# Fitting a minibinder to a Nitriliruptor sigma factor

This site on a sigma factor from Nitriliruptor posed a problem of mixed chemistry. Its helices displayed aromatic rings, which favor burial, between glutamates and arginines, which need water or polar partners. A binder had to cover the rings while accommodating both kinds of charge.

Target sequence: MSRQEDRNDELLIAVGAGDHQALTILYGHVAGIVYANILRALHDGSRADTVTEEAFFEVWRRASRFDPSRTPAVIWILDLAHQLAAEHNRYDDARAAARPQGPGGGPQEPDDGPKEPGDGRRTTSASV

Starting binder sequence: MAAIRILLRFLKRYFEREDPPSAAKYFFSPDDDDGYEKLKSLLKEAGEDDVLEALEEFEEDPSEETFEAAREAVSAAADRID

Backbone model:
């Protein structure tokens, strides 16, 4: 049974061998999922964009460590992205400690769906 | 093409934000078995020889001077591809 998961595993293995075309294809497959997850963690579209790009840089660097018998490629990438997001939250939390949560902004994170077209400018409130 | 663009956009932002000791630790850590070597191979395949050379000089001498040269080379490459 051929699956998108099997294809992504093969692409990530190829990235580990230095295949940049495989990285391009893999990015097209999973970057939206990565971005959506990181947006929920950071509550900032521009920062989520930055972390997503950093995640795929780290994918390029570390893909030779990927073992498809242990973890599907998408999960491996998401785990890496969440680690990077946690590092960004720590830096942001230090900066945010000088301001109260909430008074400067509206709601913390509305569930408005995945409407991030790759420009971080609309993360604050596209419809409101 | 898109891969090199993604990587160069990250590198440009990284070199704009960071300092030489932090960057040297990030790129040249012994914990990274082949990650830096793969980055160099991609840069070579993409024809980004100026970036590759600047990174190698920064690796040999991680100073403010070599960091700034790497930052300039990365920025120029990112702008050209963008």
């Amino acid at each position: 049974m051929s699956r998108q998961e099997d294809r992504n595993d093969e692409l990530l293995i190829a990235v580990g061998a230095g295949d940049h075309q495989a990285l391009t294809i893999l990015y097209g497959h999973v970057a939206g999922i990565v971005y959506a997850n990181i947006l929920r963690a950071l509550h900032d579209g521009s920062r989520a964009d930055t972390v997503t790009e950093e995640a795929f840089f780290e994918v390029w660097r570390r893909a030779s460590r990927f073992d498809p018998s242990r973890t599907p490629a998408v999960i491996w990438i998401l785990d890496l992205a969440h680690q990077l997001a946690a590092e960004h939250n720590r830096y942001d939390d230090a900066r945010a400690a000088a301001r109260p949560q909430g008074p400067g902004g509206g709601p913390q994170e509305p569930d408005d769906g995945p409407k991030e077209p790759g420009d971080g400018r609309r993360t604050t409130s596209a419809s409101v | 093409m898109a891969a090199i663009r993604i990587l160069l956009r990250f590198l440009k932002r990284y070199f704009e934000r960071e300092d030489p000791p932090s960057a040297a630790k990030y790129f040249f850590s012994p914990d990274d078995d082949d990650g830096y070597e793969k980055l160099k191979s991609l840069l070579k395949e993409a024809g980004e020889d100026d970036v590759l050379e600047a990174l190698e000089e920064f690796e040999e001498d991680p100073s403010e001077e070599t960091f700034e040269a790497a930052r300039e080379a990365v920025s120029a490459a990112a702008d050209r591809i963008d």

All structures and binding effects here are computed estimates that only experiments could confirm.

In the starting model, binder helix 1 lay across target L23, Y27, E53 and F57, while helices 2 and 3 gathered around target F57, W60 and R61. Each step mutated the parent, meaning the best design so far. Mutated positions always belong to the binder.

## The aromatic patch and its edges

Step 1 changed I to L at position 6, L to M at position 7 and K to R at position 38. The variant was predicted to be better able to bind the target. L6 extended its packing from target Y27 to E53 and F56, while M7 kept target F57 and W60 but left L23. The lysine had hydrogen-bonded to the target backbone at W60; arginine, with its branched set of donors, also reached the backbone at V15 and G16. Either broader contact could have helped, and all three mutations were kept.

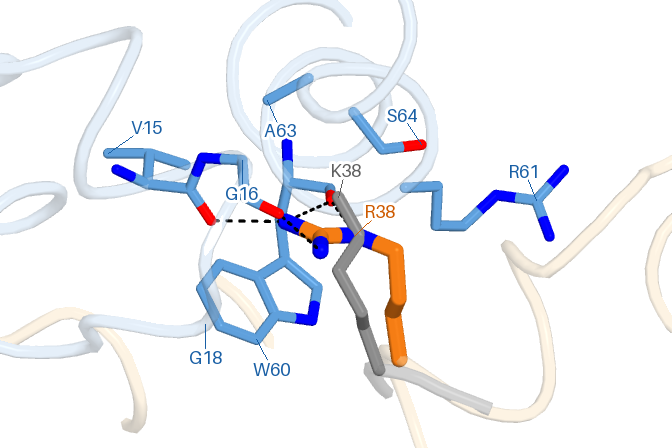
K to R at position 38 near target V15, G16 and W60, with the old side chain gray, the new one orange and target residues blue. Here and below, any dashes link polar atoms that lie close in one sampled model; only those that persist from model to model count as bonds in the text.

Step 2 changed F to L at position 27 and D to E at position 34. Its computed affinity was higher than the parent's. L27 still packed on target F57, E34 still hydrogen-bonded to target S64, and binder L6 lost target F56, so the contacts did not explain the gain. Both mutations were carried forward.

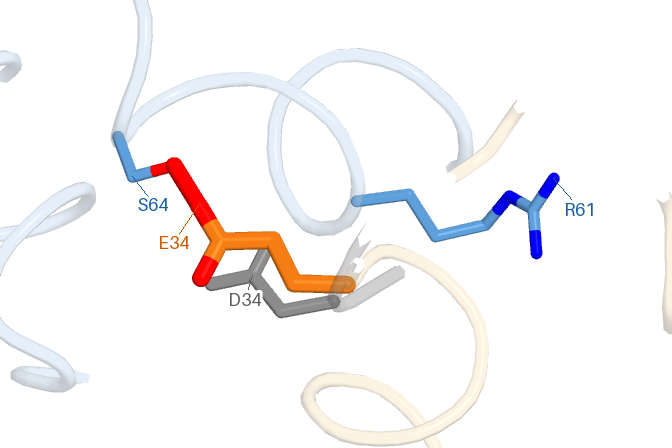
D to E at position 34, beside target R61 and S64.

Step 3 changed L to A at position 6, R to Y at position 17 and E to R at position 45. Predicted affinity fell sharply, and the binder could not be placed reliably. In the parent, L6 had packed on target Y27, R17 had sat near the like-charged target R95, and E45 had hydrogen-bonded to target H20. Alanine's short reach might have left Y27 uncovered, or arginine might have suited H20 poorly.

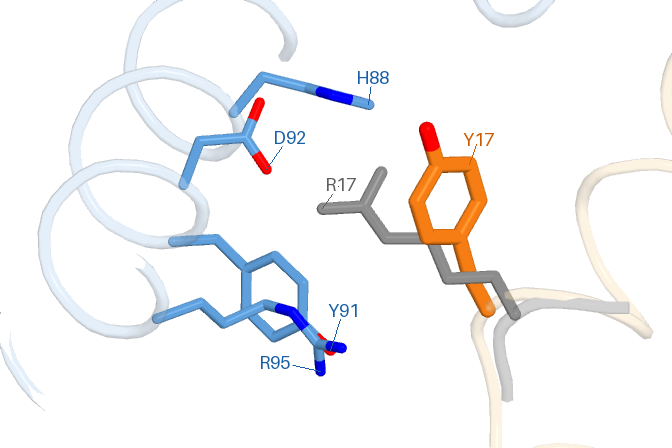
R to Y at position 17, laid onto the parent's pose near target Y91 and R95.

## Helix 1 and the acidic ridge

Step 4 changed F to P at position 10 and D to E at position 50. Relative to the parent, modelled binding deteriorated. P10 kept phenylalanine's contacts with target E54 and F57 and added E53, but the binder shifted and its A3 left target L23. Position 50 had no lasting contact in either form. Proline cannot donate a backbone hydrogen bond, so it plausibly disturbed helix 1.

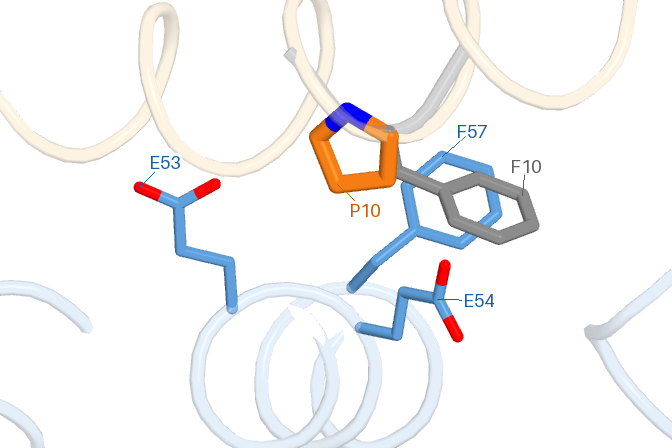
F to P at position 10 by target E53, E54 and F57, with the old binder laid onto the new pose.

Step 5 changed R to L at position 13 and L to F at position 42. The pair was predicted to make the binder far less potent. R13 had formed a salt bridge with target E53, which leucine only grazed. F42 packed on target H20 and W60 as before, but the binder moved and its A3 and E45 lost H20. Removing a charge partner from an acidic surface was the likelier cause.

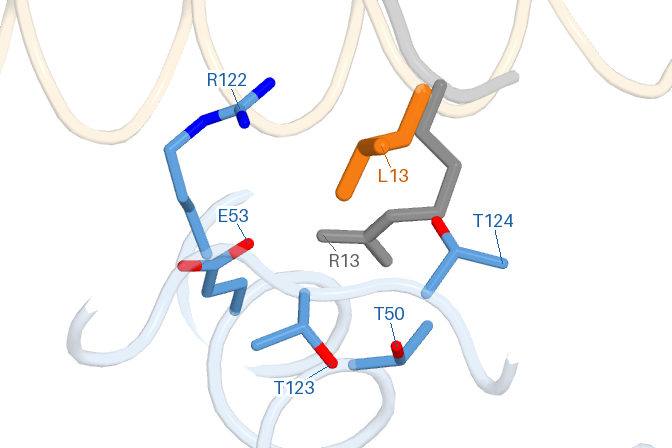
R to L at position 13, near target T50 and E53.

Step 6 changed F to V at position 10, Y to R at position 26 and L to F at position 42. This variant was expected to bind better than the parent. The smaller V10 packed on target E53 as well as E54 and F57, perhaps letting helix 1 settle closer: binder L6 gained target E53 and F56, and binder Y14 gained E54. R26 gave up tyrosine's packing and its hydrogen bond to target E58, merely brushing target R61 and E87. F42 kept the same partners, and its presence here strengthened the suspicion against L13 in step 5. This variant became the parent.

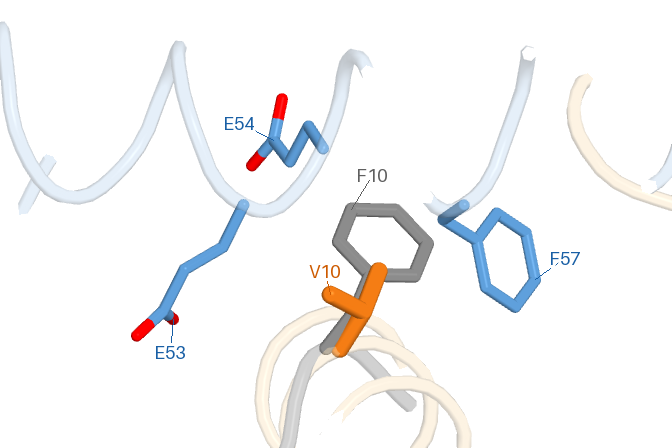
F to V at position 10, against target E53, E54 and F57.

Step 7 changed Y to L at position 14 and D to E at position 32. Computed affinity was about the same, so the parent stayed. L14 lost tyrosine's packing on target E54 and F57. E32 lost aspartate's salt bridges to target R61 and R65, but also its closeness to the like-charged target E58, which may have offset the cost.

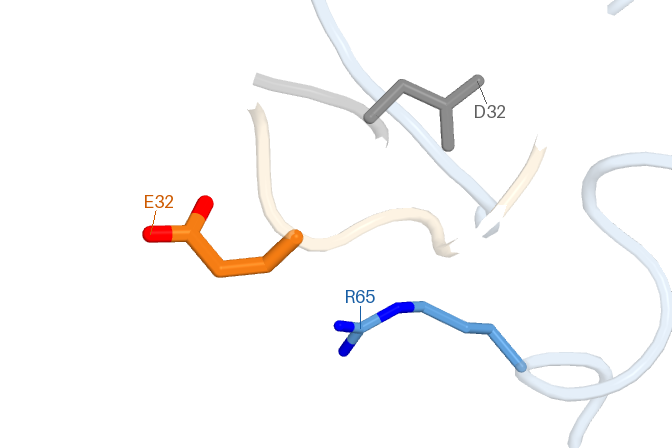
D to E at position 32 near target R65, with the old binder laid onto the new pose.

Step 8 changed M to W at position 7, V to F at position 10 and R to I at position 17. The mutations greatly diminished predicted affinity, leaving no trustworthy model of the complex. M7 and V10 had both packed on target F57, whereas R17 had no stable partner. Earlier parents had accommodated F10, so crowding by the bulky W7, perhaps together with F10, was a reasonable inference.

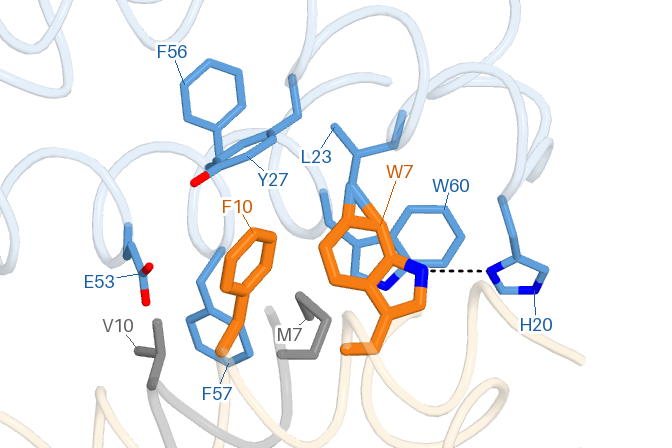
V to F at position 10 and M to W at position 7, near target F56, F57 and W60.

## The rim of the interface

Step 9 changed A to V at position 2 and R to Y at position 17. Predicted binding persisted essentially unchanged. Position 2 only skimmed target T24, and position 17 held no steady contact, before or after. This suggested that the loss in step 3 had come from positions 6 or 45.

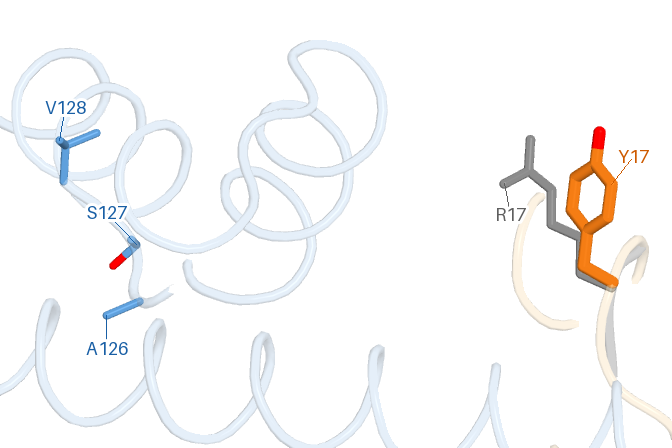
R to Y at position 17, with target A126, S127 and V128.

Step 10 changed V to T at position 10, R to M at position 17 and E to D at position 45. The modelled binder remained about equally potent. Threonine, shaped much like valine, kept target E54 and F57 but lost E53, and M17 found no regular partner. The shorter D45 gave up the hydrogen bond to target H20, apparently at little cost.

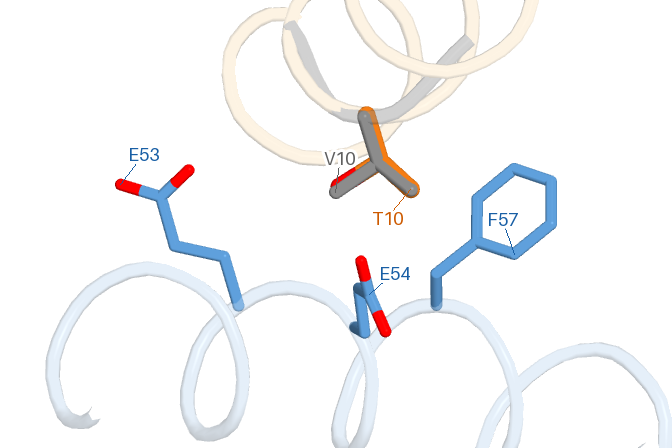
V to T at position 10, beside target E53, E54 and F57.

Step 11 changed R to Q at position 26, E to M at position 34 and L to M at position 39. The variant was predicted to be much less able to bind. Q26 still brushed target R61 but no longer E87, M34 lost the hydrogen bond to target S64, and M39 packed on target F57 as leucine had. Binder M1 also left target Y27. These modest changes did not account for so large a drop.

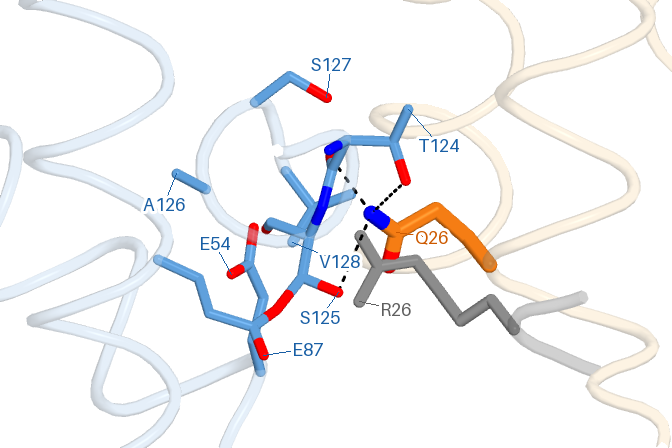
R to Q at position 26, near target E54 and E87.

Step 12 changed A to Y at position 2, E to N at position 34 and F to L at position 42. Expected affinity roughly matched the parent's. Y2 still hardly met target T24, N34 preserved the hydrogen bond to target S64, and L42 covered target H20 and W60. An aromatic ring at position 42 therefore seemed optional.

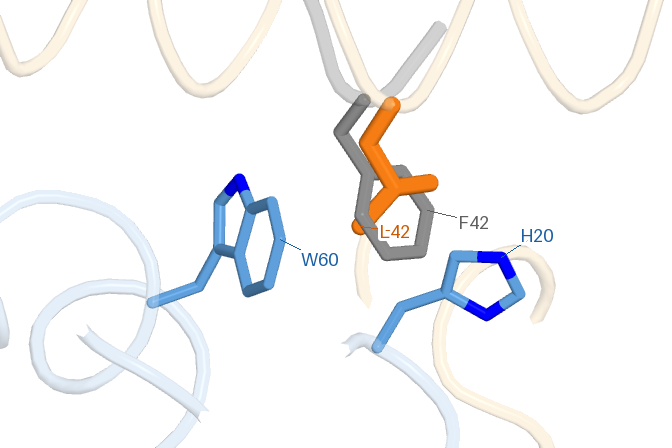
F to L at position 42, against target H20 and W60.

Step 13 changed A to L at position 2, R to F at position 17 and E to L at position 34. These left computed affinity largely intact. L2 and F17 made only glancing contact with target T24 and Y91, respectively. L34 could not hydrogen-bond to target S64, so that bond appeared dispensable, shifting suspicion for step 11 toward positions 26 and 39.

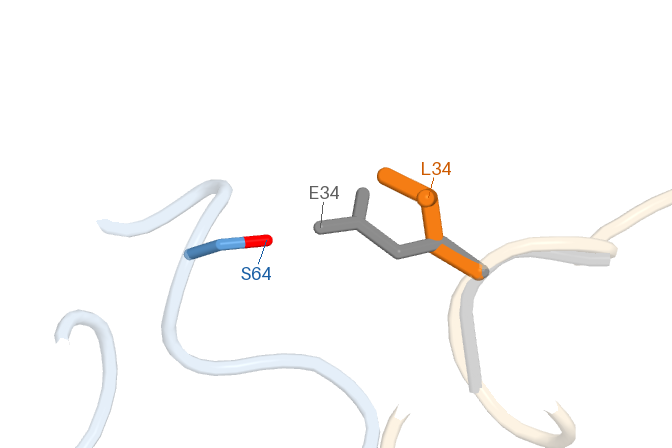
E to L at position 34, beside target S64.

## Around target W60 and the flanking charges

Step 14 changed M to L at position 7, D to S at position 32 and R to F at position 38. Modelled binding deteriorated steeply. L7 kept methionine's partners, and S32 traded salt bridges for a hydrogen bond to target R61. F38 packed on target G18 and W60, but its ring could not replace arginine's hydrogen bonds to the target backbone, probably the main loss. Binder L27 also left target F57, and both it and binder G35 lost backbone bonds to R61.

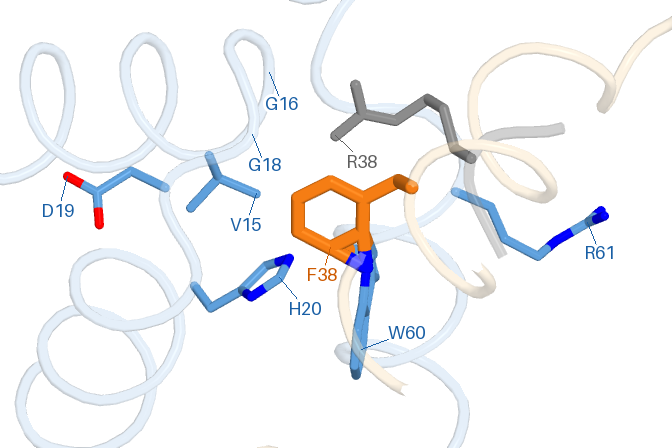
R to F at position 38, near target V15, G16, G18 and W60.

Step 15 changed R to E at position 9 and Y to F at position 36. The binder was predicted to be about as potent as before. The charge reversal removed a salt bridge to target E53, while position 36 still only grazed target R61. Binder R13 remained available to E53, which may have made R9 redundant.

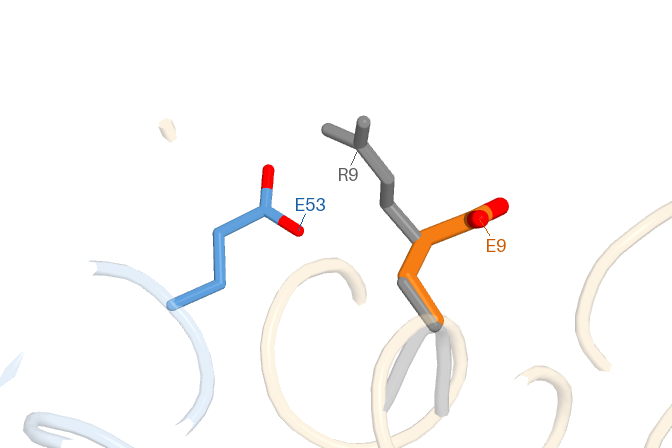
R to E at position 9, near target E53.

Step 16 changed D to Q at position 32, F to L at position 42 and E to S at position 45. The variant was expected to bind about as well as the parent. Q32 replaced the salt bridges with a hydrogen bond to target R61, L42 retained target H20 and W60, and S45 lost its predecessor's bond to H20. Neither acidic side chain seemed essential.

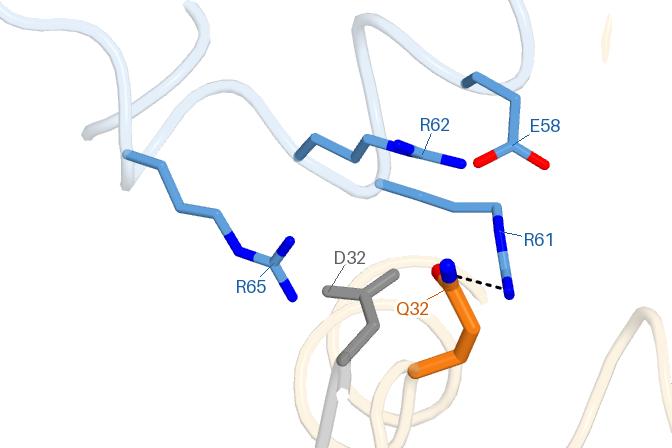
D to Q at position 32, among target E58, R61, R62 and R65.

Step 17 changed M to L at position 7, R to Y at position 26 and L to F at position 27, restoring the starting residues. Computed affinity was lower than the parent's. L7 and F27 kept their predecessors' packing, and Y26 packed on target F57 and E58 and hydrogen-bonded to E58 and R61. However, the backbone at binder positions 27 and 35 lost its bonds to R61, possibly outweighing the richer side-chain contacts.

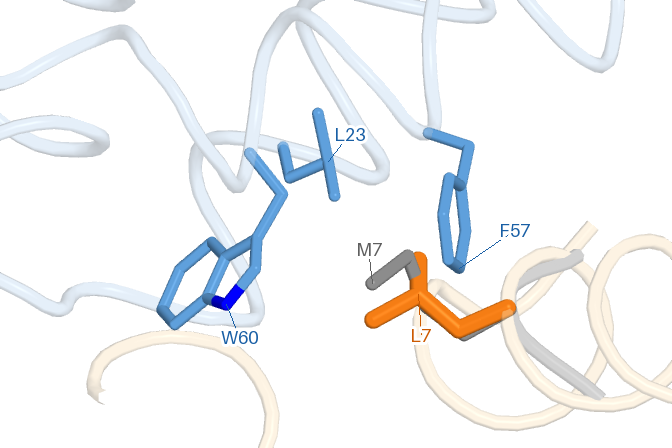
M to L at position 7, near target L23, F57 and W60.

Step 18 changed R to N at position 9, D to E at position 31 and E to T at position 45. Predicted affinity was essentially preserved. N9 gave up the salt bridge to target E53, position 31 stayed at the fringe of target R65, and T45 packed on target H20 instead of hydrogen-bonding to it. Once more, these peripheral polar contacts appeared replaceable.

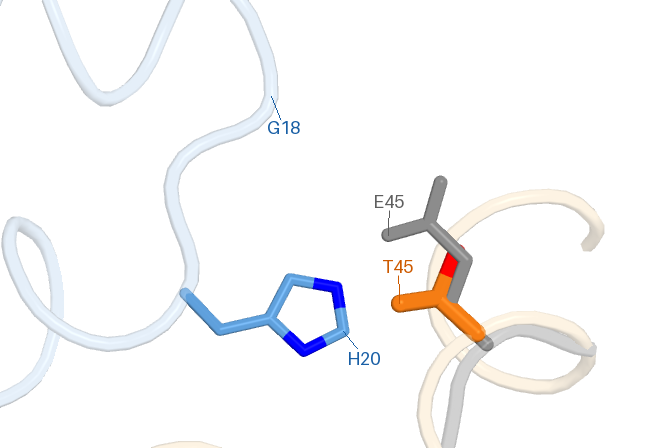
E to T at position 45, beside target G18 and H20.

Step 19 changed R to L at position 13, E to Q at position 34 and R to D at position 38. Relative to the parent, predicted binding deteriorated severely. L13 packed on target E54 but lost T50 and the salt bridge to E53, while Q34 only brushed target S64. D38, short and negative, lost arginine's backbone hydrogen bonds and scarcely reached target W60. Both arginine losses were plausible causes, echoing steps 5 and 14.

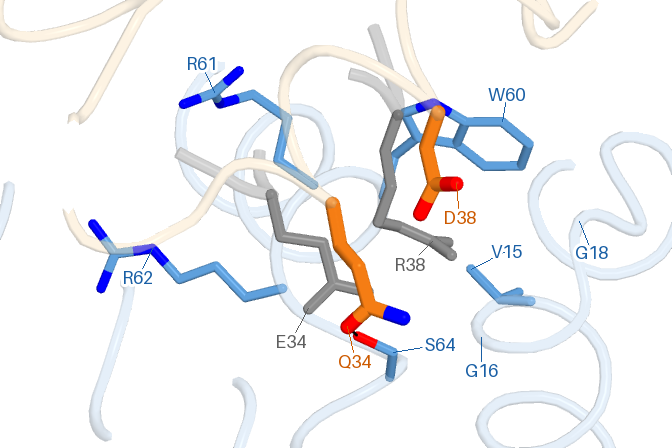
R to D at position 38 and E to Q at position 34, near target G16, W60, R61 and S64.

## The whole interface

The best design came from step 6 and combined the mutations of steps 1, 2 and 6. It was predicted to bind far better than the start, with a confidently modelled interface.

Final binder sequence: MAAIRLMLRVLKRYFEREDPPSAAKRLFSPDDDEGYERLKSFLKEAGEDDVLEALEEFEEDPSEETFEAAREAVSAAADRID

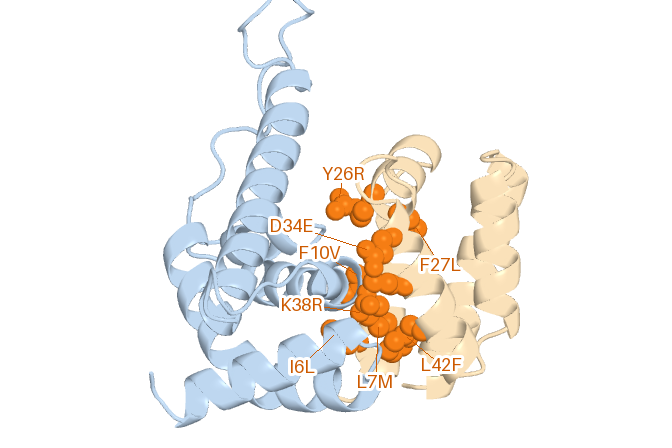
The final complex, with the target pale blue, the binder pale orange and side chains differing from the start as orange spheres.

The predictions favored a hydrophobic core over target Y27, F56, F57 and W60, built from binder L6, M7, L11, L27 and L39, with leucine or phenylalanine at position 42 and a small branched residue, valine or threonine, at position 10. They also favored two binder arginines: R13 to pair with target E53, and R38 to hydrogen-bond to the target backbone at V15, G16 and W60. Arginine was worth keeping at position 26 too, although its contacts did not show why. Binder positions 2, 9, 17, 32 and 34 tolerated varied chemistry, and position 45 accepted small polar residues.

Because mutations came in groups, these assignments remain inferences. The choices to avoid were replacing R13 or R38 and putting proline in helix 1; alanine at position 6, tryptophan at 7, methionine at 39 and arginine at 45 were also suspect.